# Fitting a minibinder to a helix and its neighbouring strands

A leucine lies exposed at the start of a helix in the target, a DUF721 domain-containing protein from a Gammaproteobacteria bacterium. Beyond it run small alanines flanked by arginines, and nearby strands offer polar groups. The binder has 64 residues in three helices.

Target sequence: MSKSEAKSLSELIGASGSGLAGLAREARKRASLTDHLRSNISAPLGDGIQHCDLRPDGTLVVAATSPEWAAKLRYAEAELRSLCTDIGQTPMSVKVRVAS

Starting binder: SEFGGFSPEFLEEMQFLLDNPEFLDREELYRAYQEIAKEGGEERAEAFYRELLRRYEEKAREQQ

In silico complex, binder last:
């Protein structure tokens, strides 16, 4: 019966896209991306990155720890894009903001 | 806990959020509370949410 297979697929889709599992997956994705960018960006820029989020619309949002770090990180957009590409991510745009 | 109705996978997700609250915003943290309340009741969810917010605020201060 195809419904049992559809239920199994439906369960996987639900687990990945909603509920606590979805929130934890999103947090893990943001944590992994943040660690990658902080660890590999030209020093000392990593010290200015609080967290990063690649949004569904393709915007890489970089939350900087201060306005001064945000200004510096805005000049590093090409490097930020390159580092995302290294892990198979291709942002359409980069937005740097101050973490609040 | 798994004794009280949380699966090991659910507990792992809860623990990850406690250790990494800065990667969700406050609306998402509240949704985590709602999911935990659905799974294990409001009393446990409130205890978890109180600790989650405490850690969220602590990490924000450490980065200021």
């Amino acid at each position: 019966m195809s419904k049992s297979e559809a239920k199994s697929l439906s369960e996987l889709i639900g687990a990945s896209g909603s509920g606590l599992a979805g929130l934890a997956r999103e947090a893990r994705k943001r944590a992994s991306l943040t660690d990658h960018l902080r660890s590999n960006i030209s020093a000392p820029l990593g010290d200015g990155i609080q967290h990063c989020d690649l949004r569904p619309d393709g915007t890489l949002v970089v939350a900087a720890t201060s306005p001064e770090w945000a200004a510096k990180l805005r000049y590093a957009e090409a490097e930020l894009r390159s580092l995302c590409t290294d892990i198979g991510q291709t942002p359409m745009s980069v937005k740097v903001r101050v973490a609040s | 806990s798994e004794f009280g109705g949380f699966s090991p996978e659910f507990l792992e997700e809860m623990q990850f959020l406690l250790d990494n609250p800065e990667f969700l915003d406050r609306e998402e943290l509240y949704r985590a509370y709602q999911e935990i309340a659905k799974e294990g009741g409001e009393e446990r969810a409130e205890a978890f949410y109180r600790e989650l917010l405490r850690r969220y605020e602590e990490k924000a201060r450490e980065q200021q």

Every structure here is predicted, and every binding outcome is computed from those structures rather than measured.

Initially, binder Phe10, Glu13, Leu17, Glu35 and Ile36 surround that leucine, target Leu20, while binder Phe16 and Phe23 lie farther along the same helix. Each step substitutes residues in the parent sequence, the best binder so far. Because substitutions come in groups, explanations are inferences.

## The target's helical face

Step 1. Is Phe16→Leu + Glu35→Asp neutral for binding?

Prediction: no, it is detrimental, so the parent stays. Phe16 covers target Ala27 and Arg28, whereas leucine trades Ala27 for Ala24. Asp35 gains a hydrogen bond to the target's Leu20 backbone, which may not repay the lost aromatic surface.

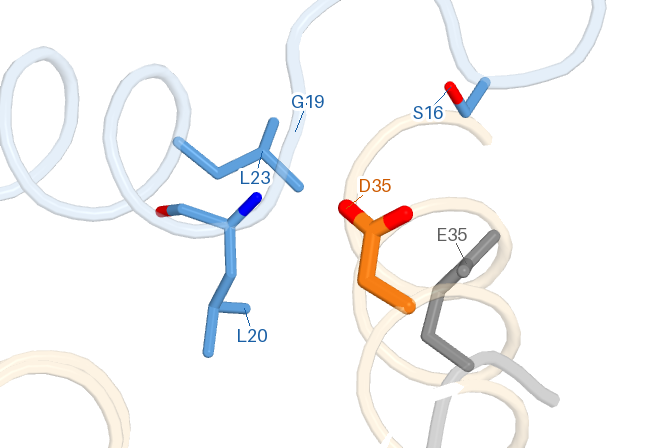
Glu35→Asp near target Gly19 and Leu20, with the old side chain gray, the new one orange and target residues blue. Each close-up shows one of several predicted models, with close polar atoms joined by dashes; the text goes by what most predictions agree on, which may be fewer bonds.

Step 2. Does Asp19→Lys + Ile36→Val + Gln63→Ala bind less well than the parent sequence?

Prediction: no, it binds better and becomes the parent. Position 19 makes no lasting contact, Val36 still meets target Leu20, and Ala63 rests against target Gln50 without glutamine's hydrogen bond. These contacts do not explain the gain.

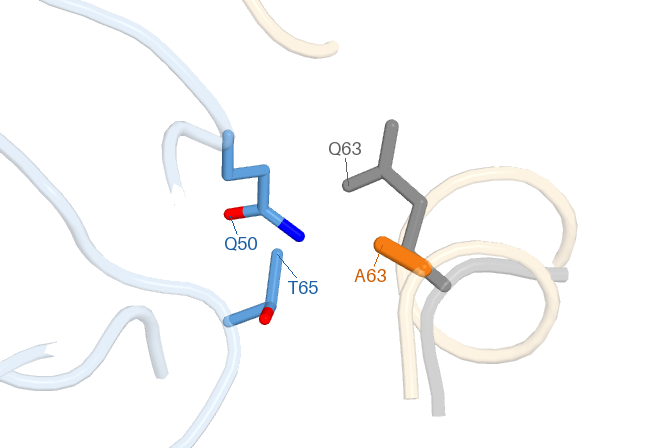
Gln63→Ala beside target Gln50 and Thr65.

Step 3. Does Glu13→Lys + Glu28→Leu + Arg31→Gln help or hurt?

Prediction: it hurts severely, leaving no reliable placement for the binder. Glu28 loses the charge that pairs with target Arg30, and Lys13 brings positive charge near target Arg28. Both plausibly suit this basic helix poorly.

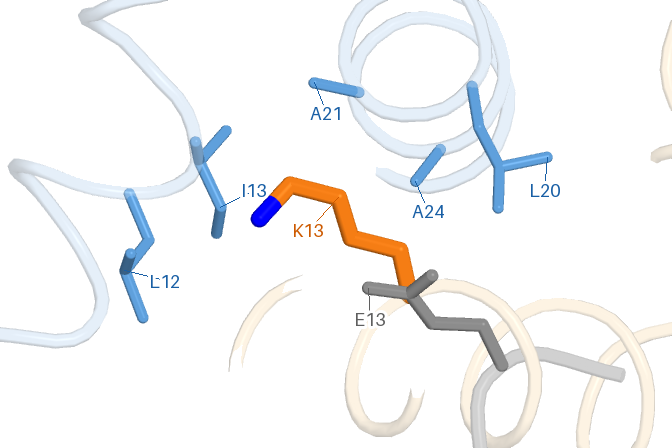
Glu13→Lys with target Leu20, Ala21 and Ala24.

Step 4. What does Glu12→Asn + Leu24→Val + Ala63→Val do to binding?

Prediction: binding is greatly reduced. The binder shifts, Val63 moves from target Gln50 to Ala99, and Asn12 loses a faint contact with target Arg28. Val24, shorter than leucine, no longer reaches target Ala27, which may loosen the binder's loop.

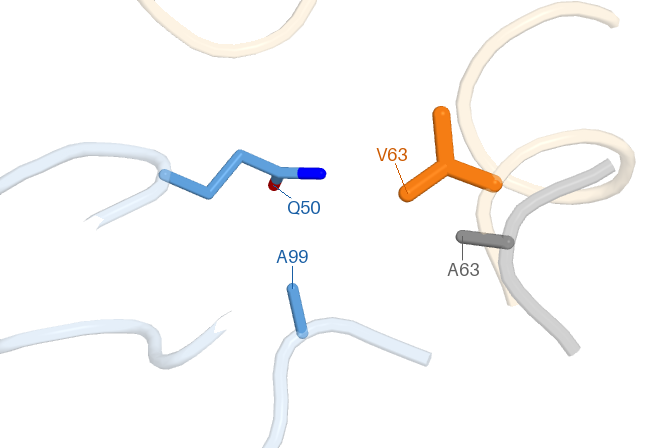
Ala63→Val near target Gln50 and Ala99, with the old binder overlaid on the new pose.

Step 5. Is Phe16→His + Leu17→Tyr + Phe23→Leu a neutral change?

Prediction: no, it is highly detrimental, and the docking becomes uncertain. The original side chains form a nonpolar strip from target Leu20 to Thr34. Altering its size and polarity throughout probably spoils the fit.

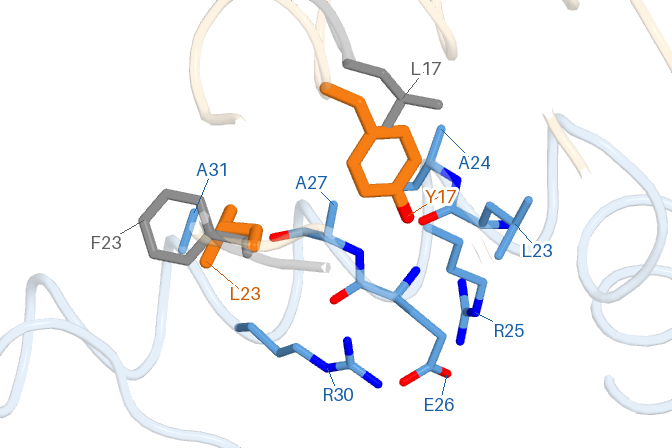
Phe23→Leu and Leu17→Tyr, overlaid on the parent's pose, near target Ala24, Ala27 and Arg30.

Step 6. Does Glu9→Asp + Glu13→Asp + Arg31→Glu weaken binding?

Prediction: no, it binds about as well, and the parent is kept. Asp13 exchanges a hydrogen bond to the target's Ala21 backbone for a salt bridge with target Arg28. Position 31 meets target Leu23 with either charge, and position 9 stays clear of the target.

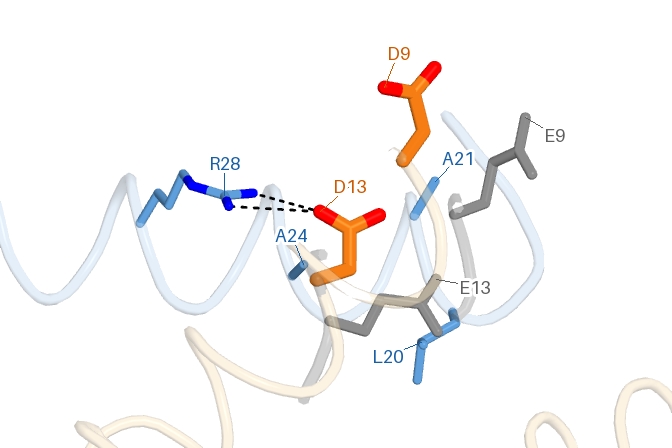
Glu13→Asp and Glu9→Asp with target Leu20, Ala24 and Arg28.

## The binder's first helix and loop

Step 7. How does Met14→Phe + Phe16→Leu + Ala60→Gly rate?

Prediction: it hurts badly, with no dependable binding arrangement. Met14 and Ala60 only graze the target, so the clearest loss is Phe16's ring over target Ala27 and Arg28. Glycine may also destabilize the binder's third helix.

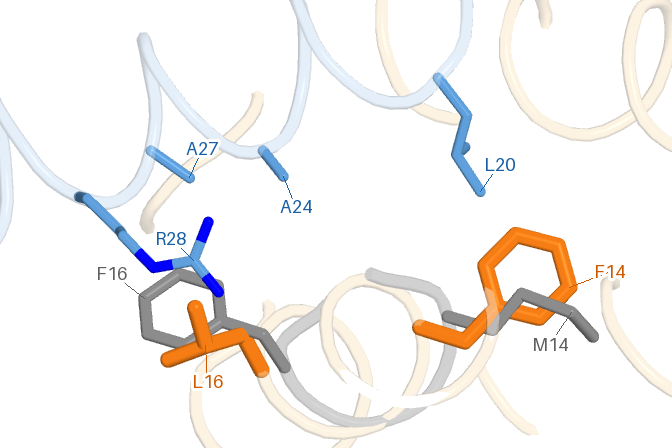
Phe16→Leu and Met14→Phe, overlaid on the parent's pose, near target Leu20, Ala27 and Arg28.

Step 8. What follows from Phe16→Asn + Phe23→Gln + Arg31→Phe?

Prediction: binding is sharply reduced, and the model cannot settle on a complex. Both rings flanking target Ala27 become polar amides, probably removing too much nonpolar cover. A new ring at position 31, by target Leu23, does not rescue the design.

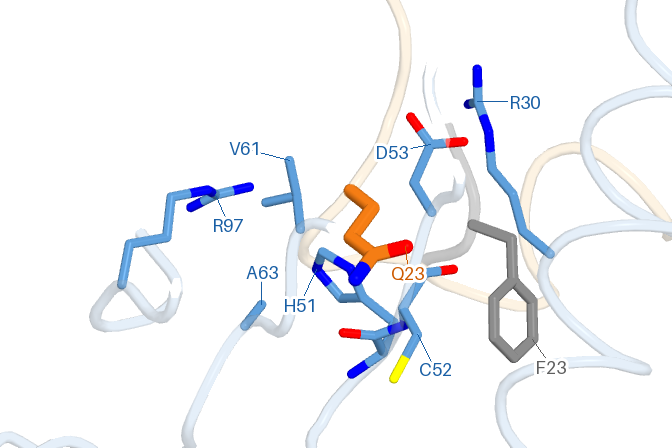
Phe23→Gln, overlaid on the parent's pose, near target Arg30 and His51.

Step 9. Is Glu13→Ala + Met14→Tyr + Phe23→Gln neutral for binding?

Prediction: yes, roughly, and the parent stays. Ala13 retains only target Leu20, which Tyr14 brushes. Gln23 gives up target Thr34 and His51 but keeps the backbone hydrogen bond with target Arg30 and adds a bond to the target's Ala31 backbone. A new salt bridge between binder Asp25 and target Arg97 may also compensate. Glutamine is therefore tolerable here, in a variant that retains Phe16.

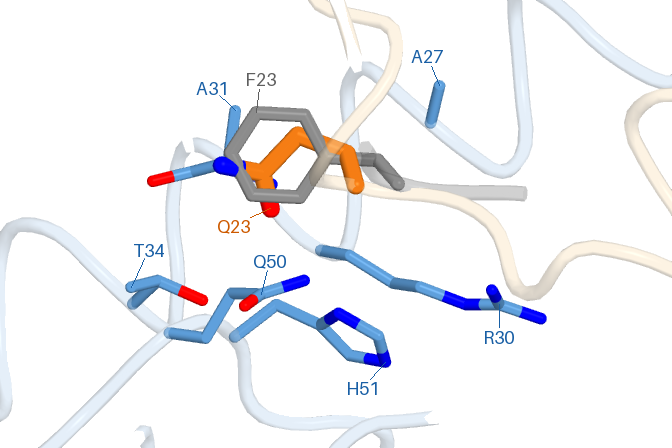
Phe23→Gln among target Ala27, Arg30, Ala31 and Thr34.

Step 10. Does Leu17→Lys + Gln64→Lys bind less well than the parent sequence?

Prediction: yes, far less well, without a trustworthy docked position. Gln64 only skims target Thr65, but Leu17 nestles against target Leu20 and Ala24. Burying a charge in that nonpolar patch is the likelier problem.

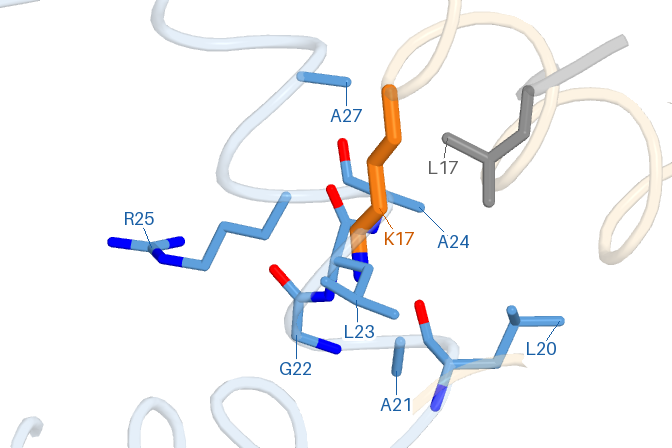
Leu17→Lys, overlaid on the parent's pose, near target Leu20, Leu23 and Ala24.

Step 11. Does Phe16→Trp + Leu17→Phe + Glu35→Thr help or hurt?

Prediction: it hurts greatly. All three keep their partners, and Phe17 adds target Leu23. However, binder Glu13 leaves target Ala24, and binder Leu24 leaves target Ala27. The bulkier rings may hold their neighbours away from the helix.

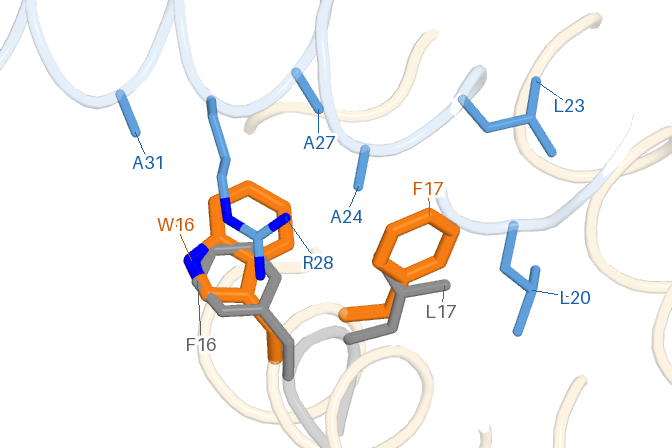
Leu17→Phe and Phe16→Trp against target Leu20, Leu23, Ala27 and Arg28.

Step 12. What is the binding consequence of Glu22→Lys + Phe23→Leu?

Prediction: binding is much reduced. Lys22 finds a hydrogen bond to the target's Ser100 backbone, but the leucine falls short of target Thr34 and His51. Glutamine also misses those residues in step 9, yet adds a hydrogen bond that leucine's side chain cannot. The charge reversal at position 22 may contribute too.

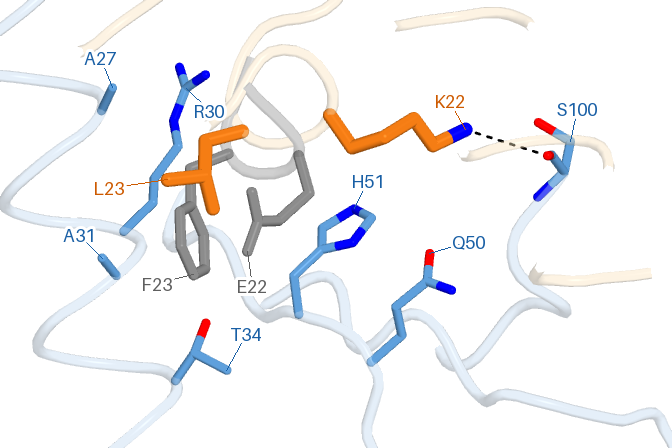
Phe23→Leu and Glu22→Lys near target Arg30, Thr34, His51 and Ser100.

## The target's strands and the adjoining helix

Step 13. Is Phe16→His + Ala63→Gly a neutral change?

Prediction: no, it is detrimental. His16 keeps target Arg28 but loses Ala27, and Gly63 scarcely reaches target Gln50. A smaller, more polar ring seems a poorer cover for the alanine, though both substitutions remove contact.

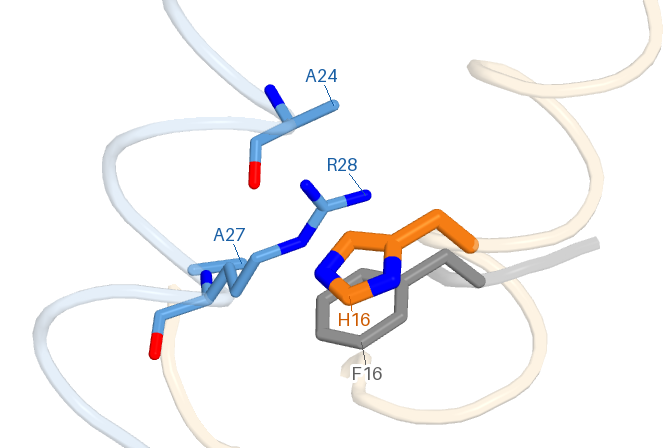
Phe16→His beside target Ala24, Ala27 and Arg28.

Step 14. Does Glu22→Tyr + Arg31→Glu + Tyr56→His weaken binding?

Prediction: yes, it binds less well. Tyr22 only brushes target Gln50 and His51, and His56 loses a marginal contact with target Ser100. Glu31, tolerated in step 6, still meets target Leu23. Suspicion falls on the other two, although the contacts explain little.

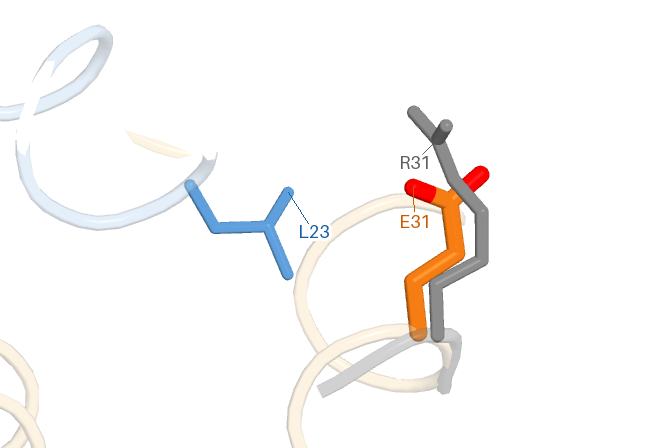
Arg31→Glu next to target Leu23.

Step 15. How does Glu13→Asp + Ala60→Met + Glu62→Ala rate?

Prediction: it helps, and this variant becomes the parent. Asp13 again pairs with target Arg28, the longer Met60 reaches target Ser100, and position 62 remains out of contact. Since Asp13 brings no net gain in step 6, the third-helix substitutions may be what matters.

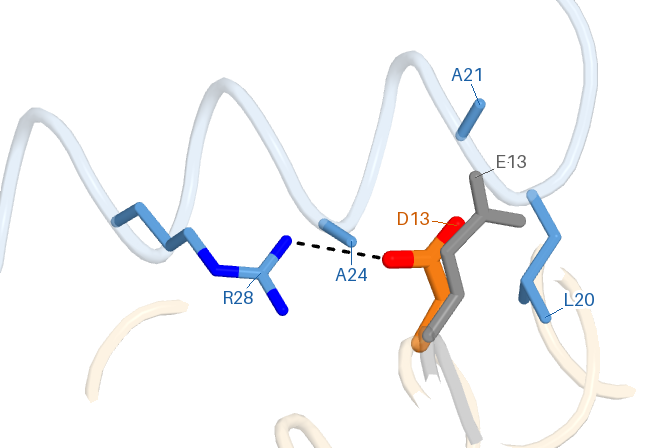
Glu13→Asp with target Leu20, Ala24 and Arg28.

Step 16. What does Lys59→Tyr + Ala63→His do to binding?

Prediction: binding is enhanced, and both substitutions carry forward. Where lysine only grazes target Gln50, Tyr59 lies against it and hydrogen-bonds to the target's Ile49 backbone. His63 replaces alanine's packing with a backbone hydrogen bond to target Thr65. Binder Glu22, Asp25 and Arg26 also engage target Gln50, Arg97 and Ser100 respectively, suggesting a closer fit along the strands.

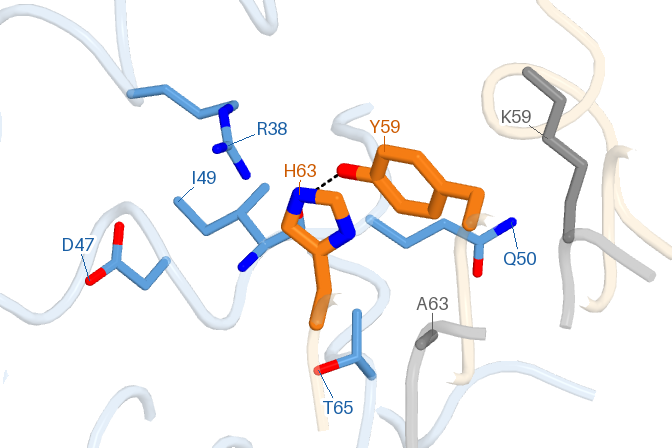
Ala63→His and Lys59→Tyr near target Ile49, Gln50 and Thr65.

Step 17. Is Asp25→Glu + Tyr59→Phe neutral for binding?

Prediction: no, it is detrimental despite its conservative look. Glu25 preserves the bonds to target His51 and Arg97, but Phe59 lacks the hydroxyl that reaches the target's Ile49 backbone. That missing bond is a plausible cause, though binder Leu24 also slips off target Ala27.

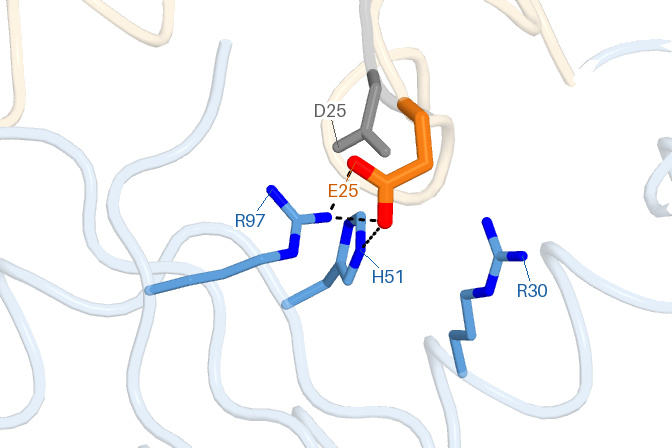
Asp25→Glu among target Arg30, His51 and Arg97.

Step 18. Does Phe16→His + Phe23→Leu + Asp25→Gln bind less well than the parent sequence?

Prediction: yes, far less well. His16 makes only glancing contact, and the leucine again misses target Thr34 and His51. Uncharged Gln25 forfeits both the hydrogen bond to target His51 and the salt bridge to target Arg97. The hold on helix and strands appears to loosen together.

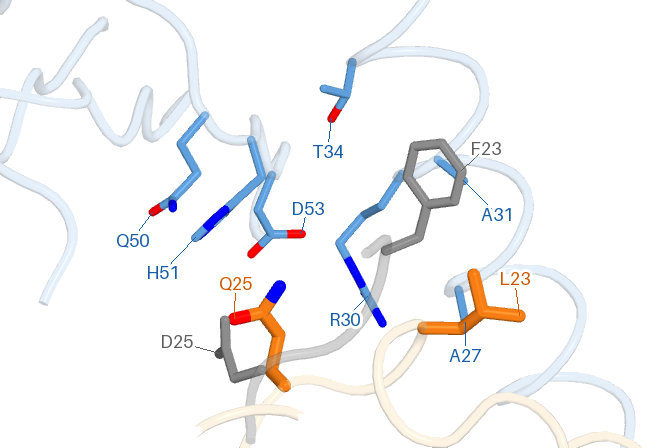
Phe23→Leu and Asp25→Gln near target Ala27, Thr34 and His51.

Step 19. Does Phe23→Arg + Arg26→Ser + Met60→Ala help or hurt?

Prediction: it hurts greatly. Arg23 gains a salt bridge to target Asp35, and Ser26 hydrogen-bonds to the target's Ser100 backbone. Yet Arg23 loses packing against target Arg30 and His51, while Ala60 abandons target Gln50 and Thr65. The new polar links apparently cannot replace that surface.

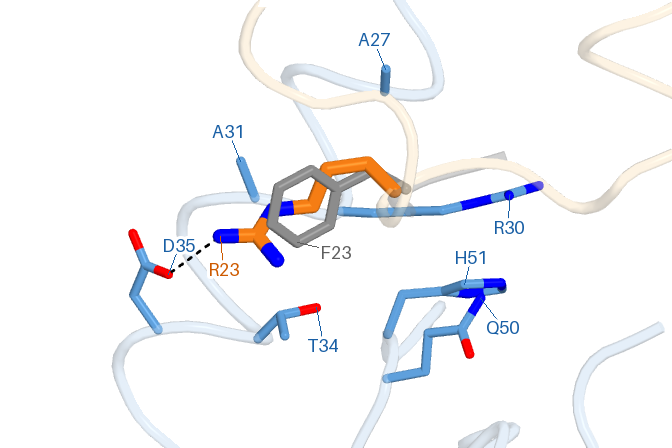
Phe23→Arg near target Arg30, Thr34, Asp35 and His51.

## What this target wants from a binder

The best design comes from step 16 and is predicted to bind far better than the start, with a confidently modelled interface. Overall it carries Glu13→Asp + Asp19→Lys + Ile36→Val + Lys59→Tyr + Ala60→Met + Glu62→Ala + Gln63→His.

Final binder: SEFGGFSPEFLEDMQFLLKNPEFLDREELYRAYQEVAKEGGEERAEAFYRELLRRYEEYMRAHQ

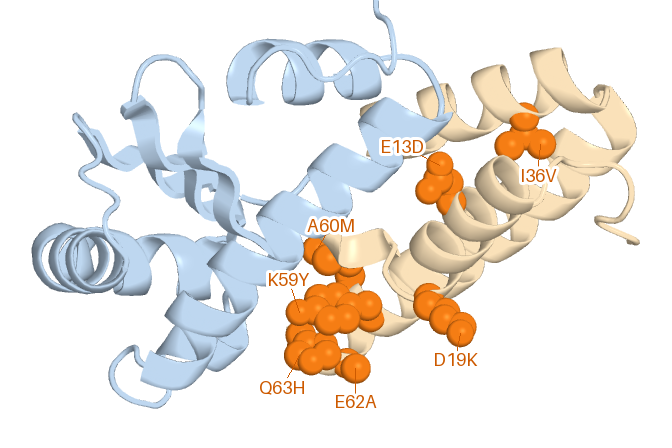
The final complex, with the target pale blue, the binder pale orange and side chains that differ from the start as orange spheres.

Along the target's helix, the predictions favor closely fitted nonpolar side chains: binder Phe10 by target Leu20, leucines at binder positions 17 and 24, and phenylalanines at 16 and 23. Every variant replacing Phe16 or Leu17 fares worse, though always alongside other substitutions. Position 23 tolerates glutamine in one setting, while variants with leucine or arginine there fare poorly.

Around that core, the predictions favor acidic partners for the target's arginines: binder Asp13 for Arg28, Glu28 for Arg30 and Asp25 for Arg97, although position 13 also tolerates alanine. At the strands they favor binder Tyr59, whose hydroxyl reaches the target's backbone, together with Met60 and His63.

The changes to avoid, on these predictions, are lysine at binder position 13 or 17, larger rings at 16 and 17, glycine in the third helix, and giving up broad packing for an isolated polar bond.